The target is a bacterial nucleotidyltransferase.

Target sequence: MSNDIRWQQRFFNYQKALKQLKAGVDLSAQRELSLLEKQGIIQAFEYTHELAWKTMKDFLDYKGSTEQIYGSKDATRQAFLMGLIAHGEDWMRMILSRNLTSHTYDEKTVEEIVNEVLGNYSFRFEELEQKLSTLLKEESL

Starting nanobody, numbered sequentially along the chain: EVQLVESGGGVVQPGGSLRLSCVASRINFSFQMIAWYRQTPGNQRDWLATILSDGRALYADSVKGRFTVSRDNAKNTVYLQMNSLRPEDTALYYCRDQIHGYWGQGTLVTVSS

The two are predicted to dock like this:
Amino acid sequence: MSNDIRWQQRFFNYQKALKQLKAGVDLSAQRELSLLEKQGIIQAFEYTHELAWKTMKDFLDYKGSTEQIYGSKDATRQAFLMGLIAHGEDWMRMILSRNLTSHTYDEKTVEEIVNEVLGNYSFRFEELEQKLSTLLKEESL
Amino acid sequence: EVQLVESGGGVVQPGGSLRLSCVASRINFSFQMIAWYRQTPGNQRDWLATILSDGRALYADSVKGRFTVSRDNAKNTVYLQMNSLRPEDTALYYCRDQIHGYWGQGTLVTVSS
């Protein structure tokens, strides 16, 4: 059957982005990362977060949500209310971290964001991936 | 500031077992990613194993199958269970917070007959 459903196509790209981010997490589990590698973690976080909230938006639209979603904050709020994600405070903090990456790449800010990605945000993305994987399987039945 | 403290080292015969502990000094410190390393004289510290906050564990090939890392969040403690110990496992063993770079002081393991 065709994969023309928008949220499912974006979810596939989300899974690919998350795989790259998790490779960075696994590397950090084995050794200290270089500054260049930390910047790569930041970029992987940015891309993964963009795909995450857009996939949440596409899913909610597909399920007939009547709420207008104008950006990542709206998508995050509605996804939390509908039980698609937990830990709403962590997801809201991702939005703040994402905004910081748009304004500066000084070493202190890079370190702080990388620490949050490795110790927190990556697990939130994995939880979303598992939730959407379950919902995808339910759709195929 | 966080200090990590290892314990459980000692002298054991080849084939024996030891369990090492790593405790954080602050009760509110959440162990996100704690690794075990070891060091022999004249060498760099070698990575052995890491446990993540969700319980997932990674192992170096040299210890896979013999060492098991685990956590007890209620005690804010990470463990390294070492089985089938060999003389080449003799080393100073450290835990490290992989997120923030904090090291413990180390606990000595000696494997000899």
């Amino acid at each position: 059957m065709s994969n023309d459903i928008r949220w499912q196509q974006r979810f596939f790209n989300y899974q690919k982005a998350l795989k790259q981010l998790k490779a960075g997490v696994d590397l950090s589990a084995q050794r200290e990362l270089s500054l260049l590698e930390k910047q790569g973690i930041i970029q992987a976080f940015e891309y993964t977060h963009e795909l995450a909230w857009k996939t949440m938006k596409d899913f909610l639209d597909y399920k007939g949500s009547t709420e207008q979603i104008y950006g990542s904050k709206d998508a995050t709020r509605q996804a939390f209310l509908m039980g698609l994600i937990a830990h709403g405070e962590d997801w809201m903090r991702m939005i703040l971290s994402r905004n910081l990456t748009s304004h500066t790449y000084d070493e202190k800010t890079v370190e702080e964001i990388v620490n949050e990605v490795l110790g927190n945000y990556s697990f939130r993305f994995e939880e979303l991936e598992q939730k959407l994987s379950t919902l995808l399987k339910e759709e195929s039945l | 500031e966080v200090q990590l403290v290892e314990s459980g080292g000692g002298v054991v015969q080849p084939g024996g077992s030891l369990r090492l502990s790593c405790v954080a000094s602050r009760i509110n410190f959440s162990f996100q990613m704690i690794a075990w390393y070891r060091q022999t004289p004249g060498n760099q510290r070698d990575w052995l194993a890491t446990i993540l906050s969700d319980g997932r564990a990674l192992y170096a090939d040299s210890v896979k199958g013999r060492f098991t890392v685990s956590r007890d969040n209620a005690k804010n403690t990470v463990y390294l269970q070492m089985n089938s110990l060999r003389p080449e496992d003799t080393a100073l063993y450290y835990c490290r917070d992989q997120i923030h770079g904090y090291w413990g002081q180390g606990t000595l393991v000696t494997v000899s007959s």

All structures here are predicted, and every binding outcome is computed from them rather than measured.

Trial 1 is Q32E+L58N. Against the target, this variant is predicted to perform far worse than the starting design, which remains the baseline. In the baseline, binder Q32 in CDR1 rests on target G119, and binder L58 in CDR2 lies against target D26 and A29. The variant has no reliable placement. Losing leucine's nonpolar surface may contribute, but the two replacements cannot be separated.

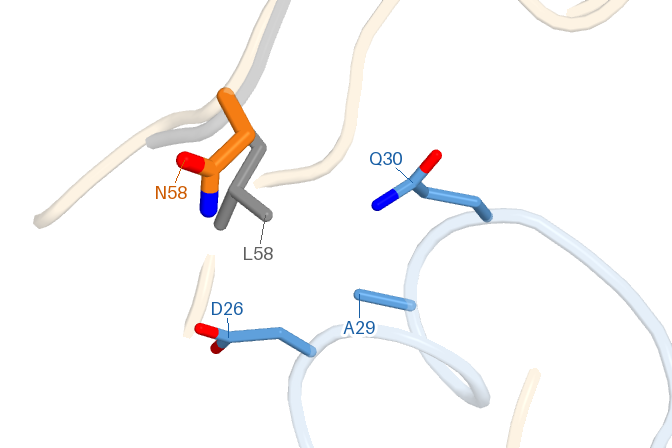
L58N overlaid on the earlier pose near target D26, A29 and Q30, with the old side chain gray, the new one orange and target residues blue. In every panel, a dashed line is a polar contact in that particular model; some don't hold up in repeat predictions, and the text doesn't count them.

Trial 2 is L52V+R96K. Its predicted affinity trails that of the baseline by a wide margin. In CDR2, V52 still meets target F123 as leucine does, while in CDR3, K96 only grazes target E32, arginine's salt-bridge partner. Both side chains are shorter, so reduced reach may matter, though it is unclear at which position.

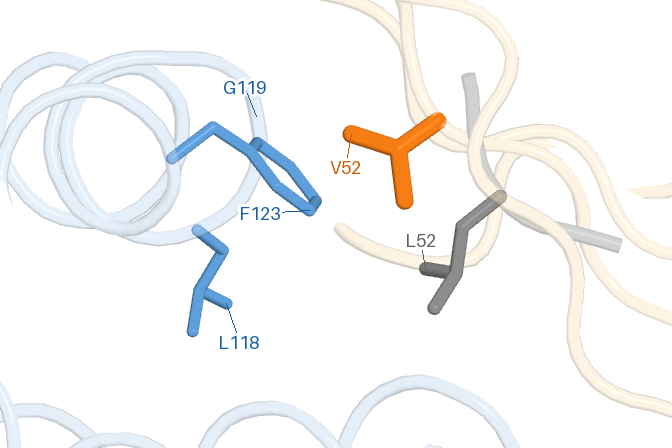
L52V beside target L118, G119 and F123.

Trial 3 is T50K+I99W. In terms of predicted binding, the pair makes the nanobody far inferior to the baseline. Binder T50 in CDR2 touches target A29 and hydrogen-bonds to its backbone, while binder I99 in CDR3 sits against target N115 and L118. With the larger side chains, no dependable pose emerges, possibly because either one crowds a close contact.

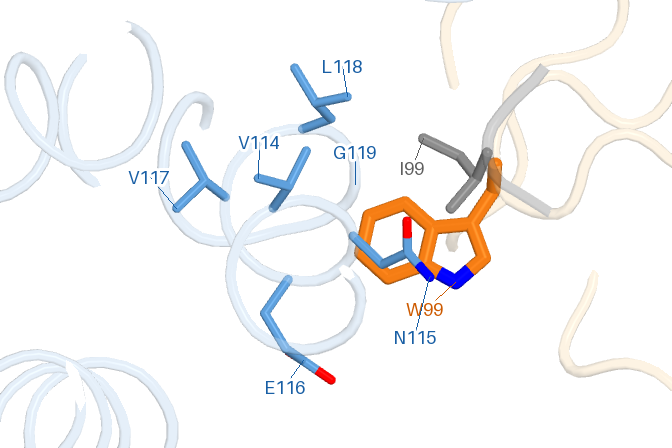
I99W overlaid on the earlier pose, along target V114 through G119.

Trial 4 is L52A+H100E, which is predicted to weaken binding severely. In the baseline, binder L52 leans on target F123, and binder H100 in CDR3 just brushes target N115. The variant cannot be placed with confidence. Alanine plausibly offers the aromatic ring too little surface, although the added negative charge could also contribute.

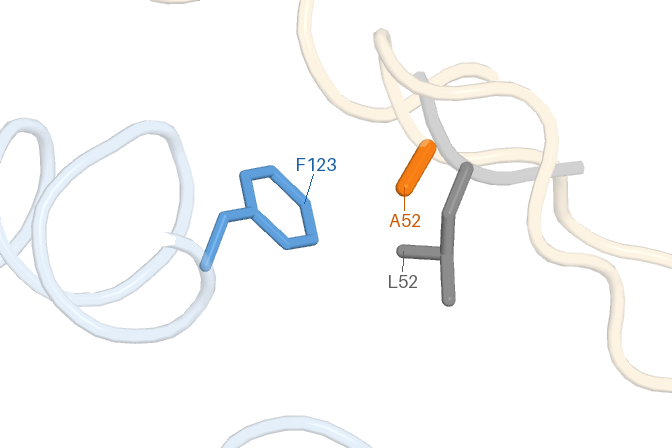
L52A beside target F123.

Trial 5 is D54N. The sequence containing it is predicted to bind more tightly than the baseline. Both side chains at this CDR2 position contact target F123, but aspartate also puts a negative charge near target E126. Asparagine has nearly the same shape and no charge, so it likely relieves repulsion while preserving the fit. D54N joins the baseline.

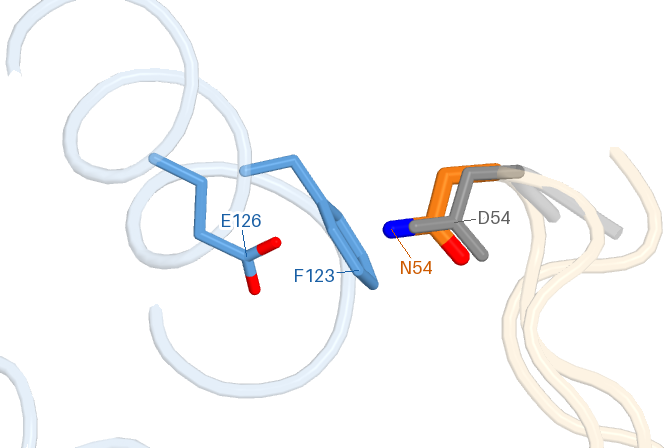
D54N beside target F123 and E126.

Trial 6 is T50I+R96N. Against the target, the modelled variant performs far worse than the baseline. Isoleucine lacks the hydroxyl that binder T50 offers to the backbone of target A29, and asparagine lacks the charge that pairs binder R96 with target E32. No trustworthy complex is predicted, so the contacts cannot show which change matters.

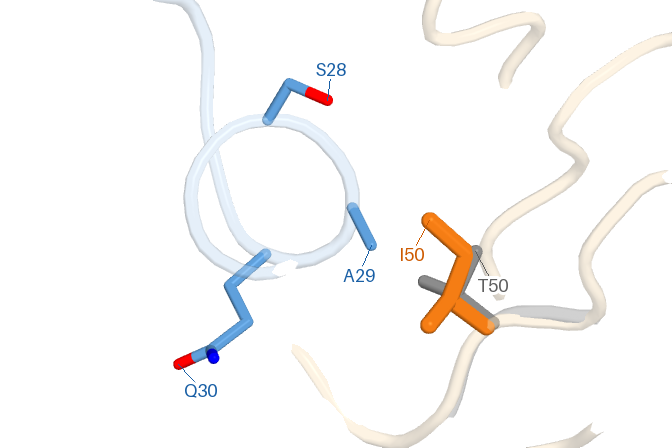
T50I overlaid on the earlier pose near target S28, A29 and Q30.

Trial 7 is R56A+L58I. The computed affinity falls below that of the baseline. Alanine removes the salt bridge from binder R56 to target D26, and I58 only skims target D26 and A29, where leucine sits firmly. Both CDR2 replacements loosen contact with the same helix, and either could account for the loss.

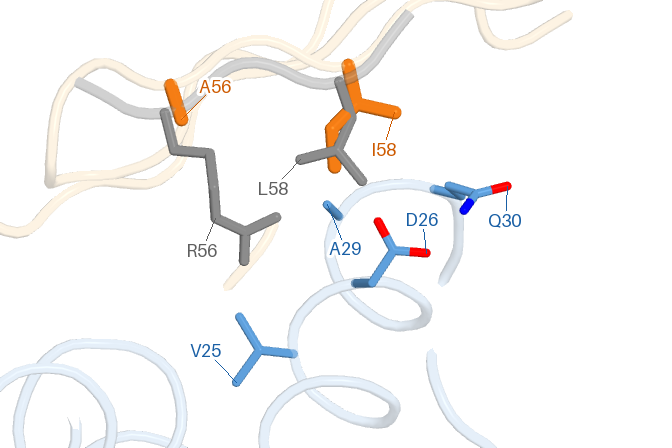
R56A+L58I beside target V25, D26, A29 and Q30.

Trial 8 is Q32L+M33R, both in CDR1. For binding the target, this design is expected to be much inferior to the baseline. L32 loses glutamine's contact with target G119. R33 trades methionine's packing against target A29 for hydrogen bonds to target S28 and the L118 backbone, while binder Q98 loses its bond to the S28 backbone. The new polar contacts apparently do not make up for what is disturbed.

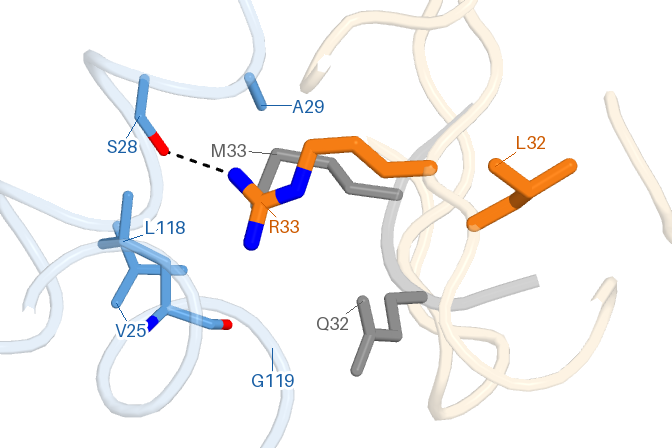
Q32L+M33R among target V25, S28, A29, L118 and G119.

Trial 9 is S30R+F31R, also in CDR1. The calculations predict stronger binding than the baseline. Neither original residue holds a lasting contact, nor does the new R30. Binder R31, however, forms a salt bridge with target D90 and lies against target N120, despite the nearby positive charge of target R93. Binder S53 gains a hydrogen bond to the backbone of target G119 as binder Q32 leaves that residue. The new charge pair is a plausible cause, though neither replacement is tested alone. Both are carried forward.

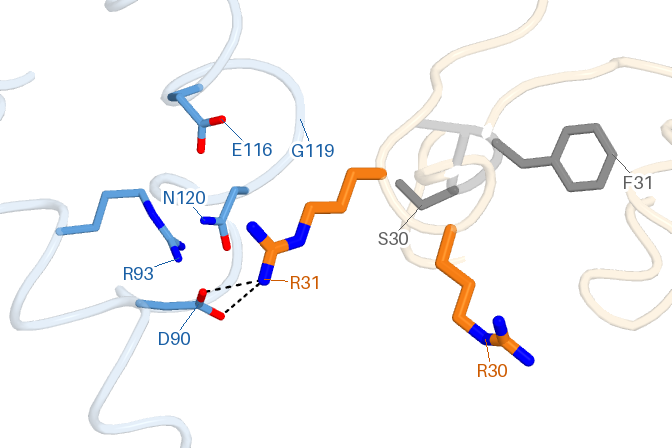
S30R+F31R near target D90, R93, E116, G119 and N120, with the old binder overlaid on the new pose.

Trial 10 is N54T+R56K. This sequence is predicted to bind far more loosely than the baseline. Binder T54 still touches target F123, and binder K56 keeps the salt bridge to target D26. The hydrogen bond from binder S53 to target G119 disappears, but the contacts otherwise do little to explain so large a drop.

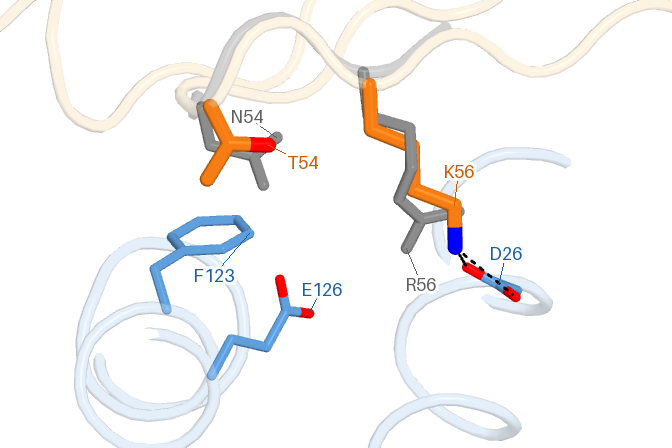
N54T+R56K beside target D26, F123 and E126.

Trial 11 is T50V. Against the target, the variant is predicted to perform worse than the baseline. Valine keeps threonine's shape and its contact with target A29, but cannot hydrogen-bond to that backbone. Binder L58 also comes away from A29, and binder Q98 loses its bond to target S28. The hydroxyl therefore seems to help seat the surrounding interface.

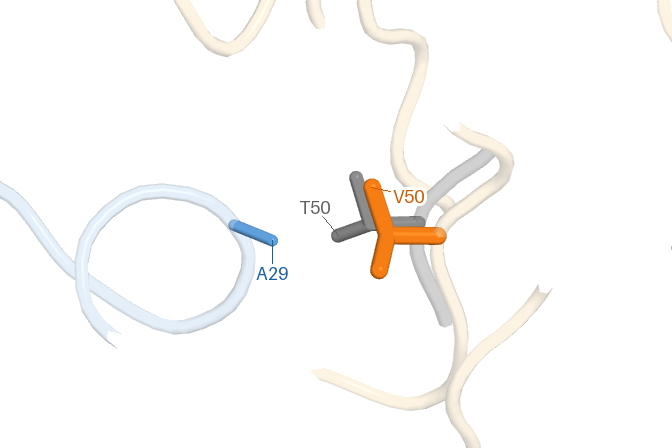
T50V beside target A29.

Trial 12 is H100L. Its predicted affinity roughly equals that of the baseline, which keeps H100. Leucine, like histidine, makes only glancing contact with target N115, suggesting a peripheral position. Binder Q98 again loses its hydrogen bond to the target S28 backbone, here without evident cost.

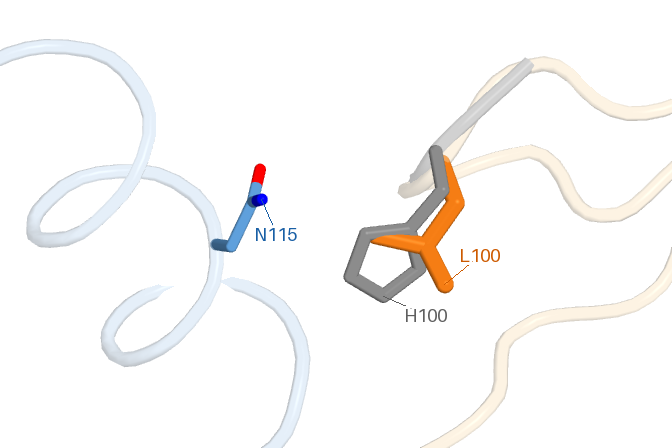
H100L beside target N115.

Trial 13 is Q32S+S53P. In terms of modelled binding, the pair makes the nanobody superior to the baseline. Binder position 32 has no persistent contact before or after. In CDR2, P53 gives up serine's hydrogen bond to the target G119 backbone and instead nestles against G119 and F123. Added nonpolar contact and a stiffer loop may explain the gain, though Q32S could contribute indirectly. Both enter the baseline.

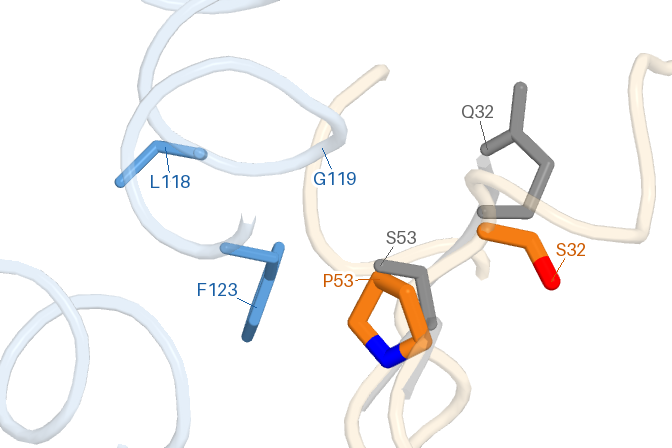
Q32S+S53P near target L118, G119 and F123.

Trial 14 is N54F, which the calculations predict will weaken binding relative to the baseline. F54 contacts target F123 as asparagine does, but binder L52 and P53 both lose that ring, and binder L58 loses target A29. The bulky side chain seems to hold its own contact at its neighbours' expense.

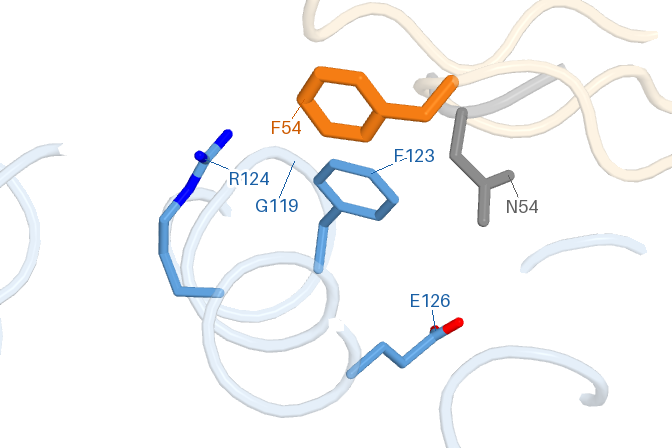
N54F among target G119, F123, R124 and E126.

Trial 15 is Q98M, in CDR3. This sequence is expected to bind about as tightly as the baseline. Glutamine touches target A29 and hydrogen-bonds to the S28 and A29 backbone, whereas methionine lies against target Q30 and R31. The binder's own R31 also gains contact with target G119. New packing may offset the lost bonds, and the baseline keeps Q98.

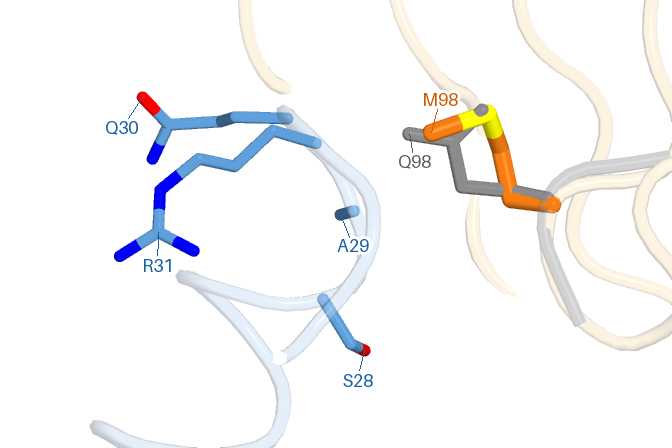
Q98M beside target S28, A29, Q30 and R31.

Trial 16 is R96H. Against the target, the variant is predicted to perform on par with the baseline, which keeps R96. Histidine loses the salt bridge to target E32 and finds no stable substitute. That bridge thus appears dispensable, at least in this background, which casts suspicion on L52V and T50I in the earlier pairs without isolating either.

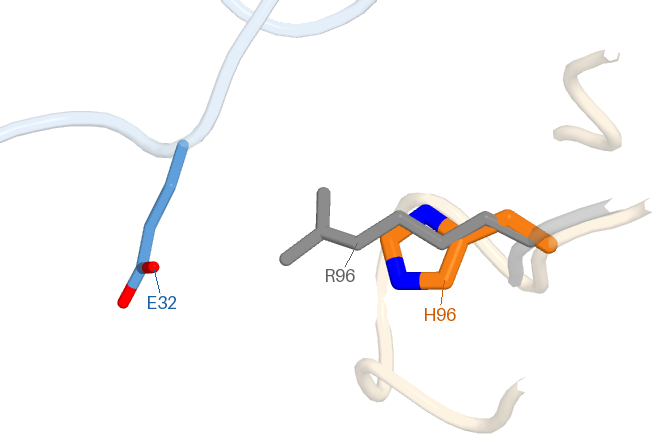
R96H near target E32.

The best design overall carries S30R+F31R+Q32S+S53P+D54N. It has a confidently modelled interface and is predicted to bind far better than the starting nanobody.

Final sequence: EVQLVESGGGVVQPGGSLRLSCVASRINFRRSMIAWYRQTPGNQRDWLATILPNGRALYADSVKGRFTVSRDNAKNTVYLQMNSLRPEDTALYYCRDQIHGYWGQGTLVTVSS

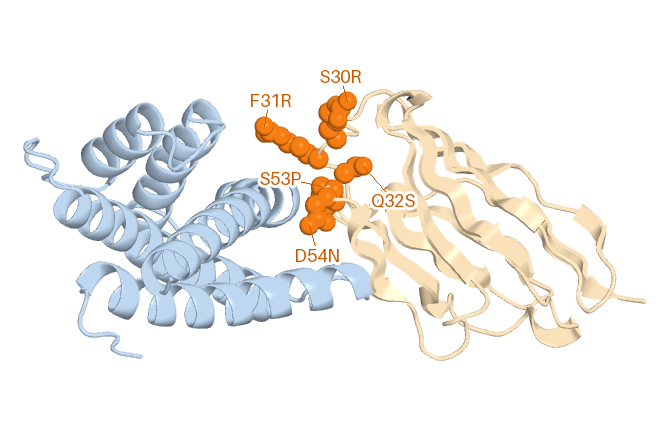
The final complex, with the target pale blue, the binder pale orange and side chains that differ from the start as orange spheres.

The predictions favor a binder that closely covers two helical patches on this target. Around target A29, binder M33 and L58 supply nonpolar surface, while framework W47, T50 and Q98 hydrogen-bond to the backbone. A small hydroxyl-bearing residue is preferred at 50, and arginine at 56 pairs with target D26. Around target G119 and F123, the favored set is leucine at 52, proline at 53 and a compact, neutral asparagine at 54, with binder I99 covering target N115 and L118. Arginine at binder 31 extends the interface to target D90. The preferences at 50 and 54 rest on single replacements, and the others on pairs or contacts alone.

Binder positions 96, 98 and 100 each tolerate the one replacement tested there alone. The predictions argue against a negative charge near target E126, a bulky ring at binder 54 and loss of the hydroxyl at 50. Less certainly, they also discourage shortening L52 or replacing M33, R56 or L58, even with a side chain that looks similar or adds hydrogen bonds.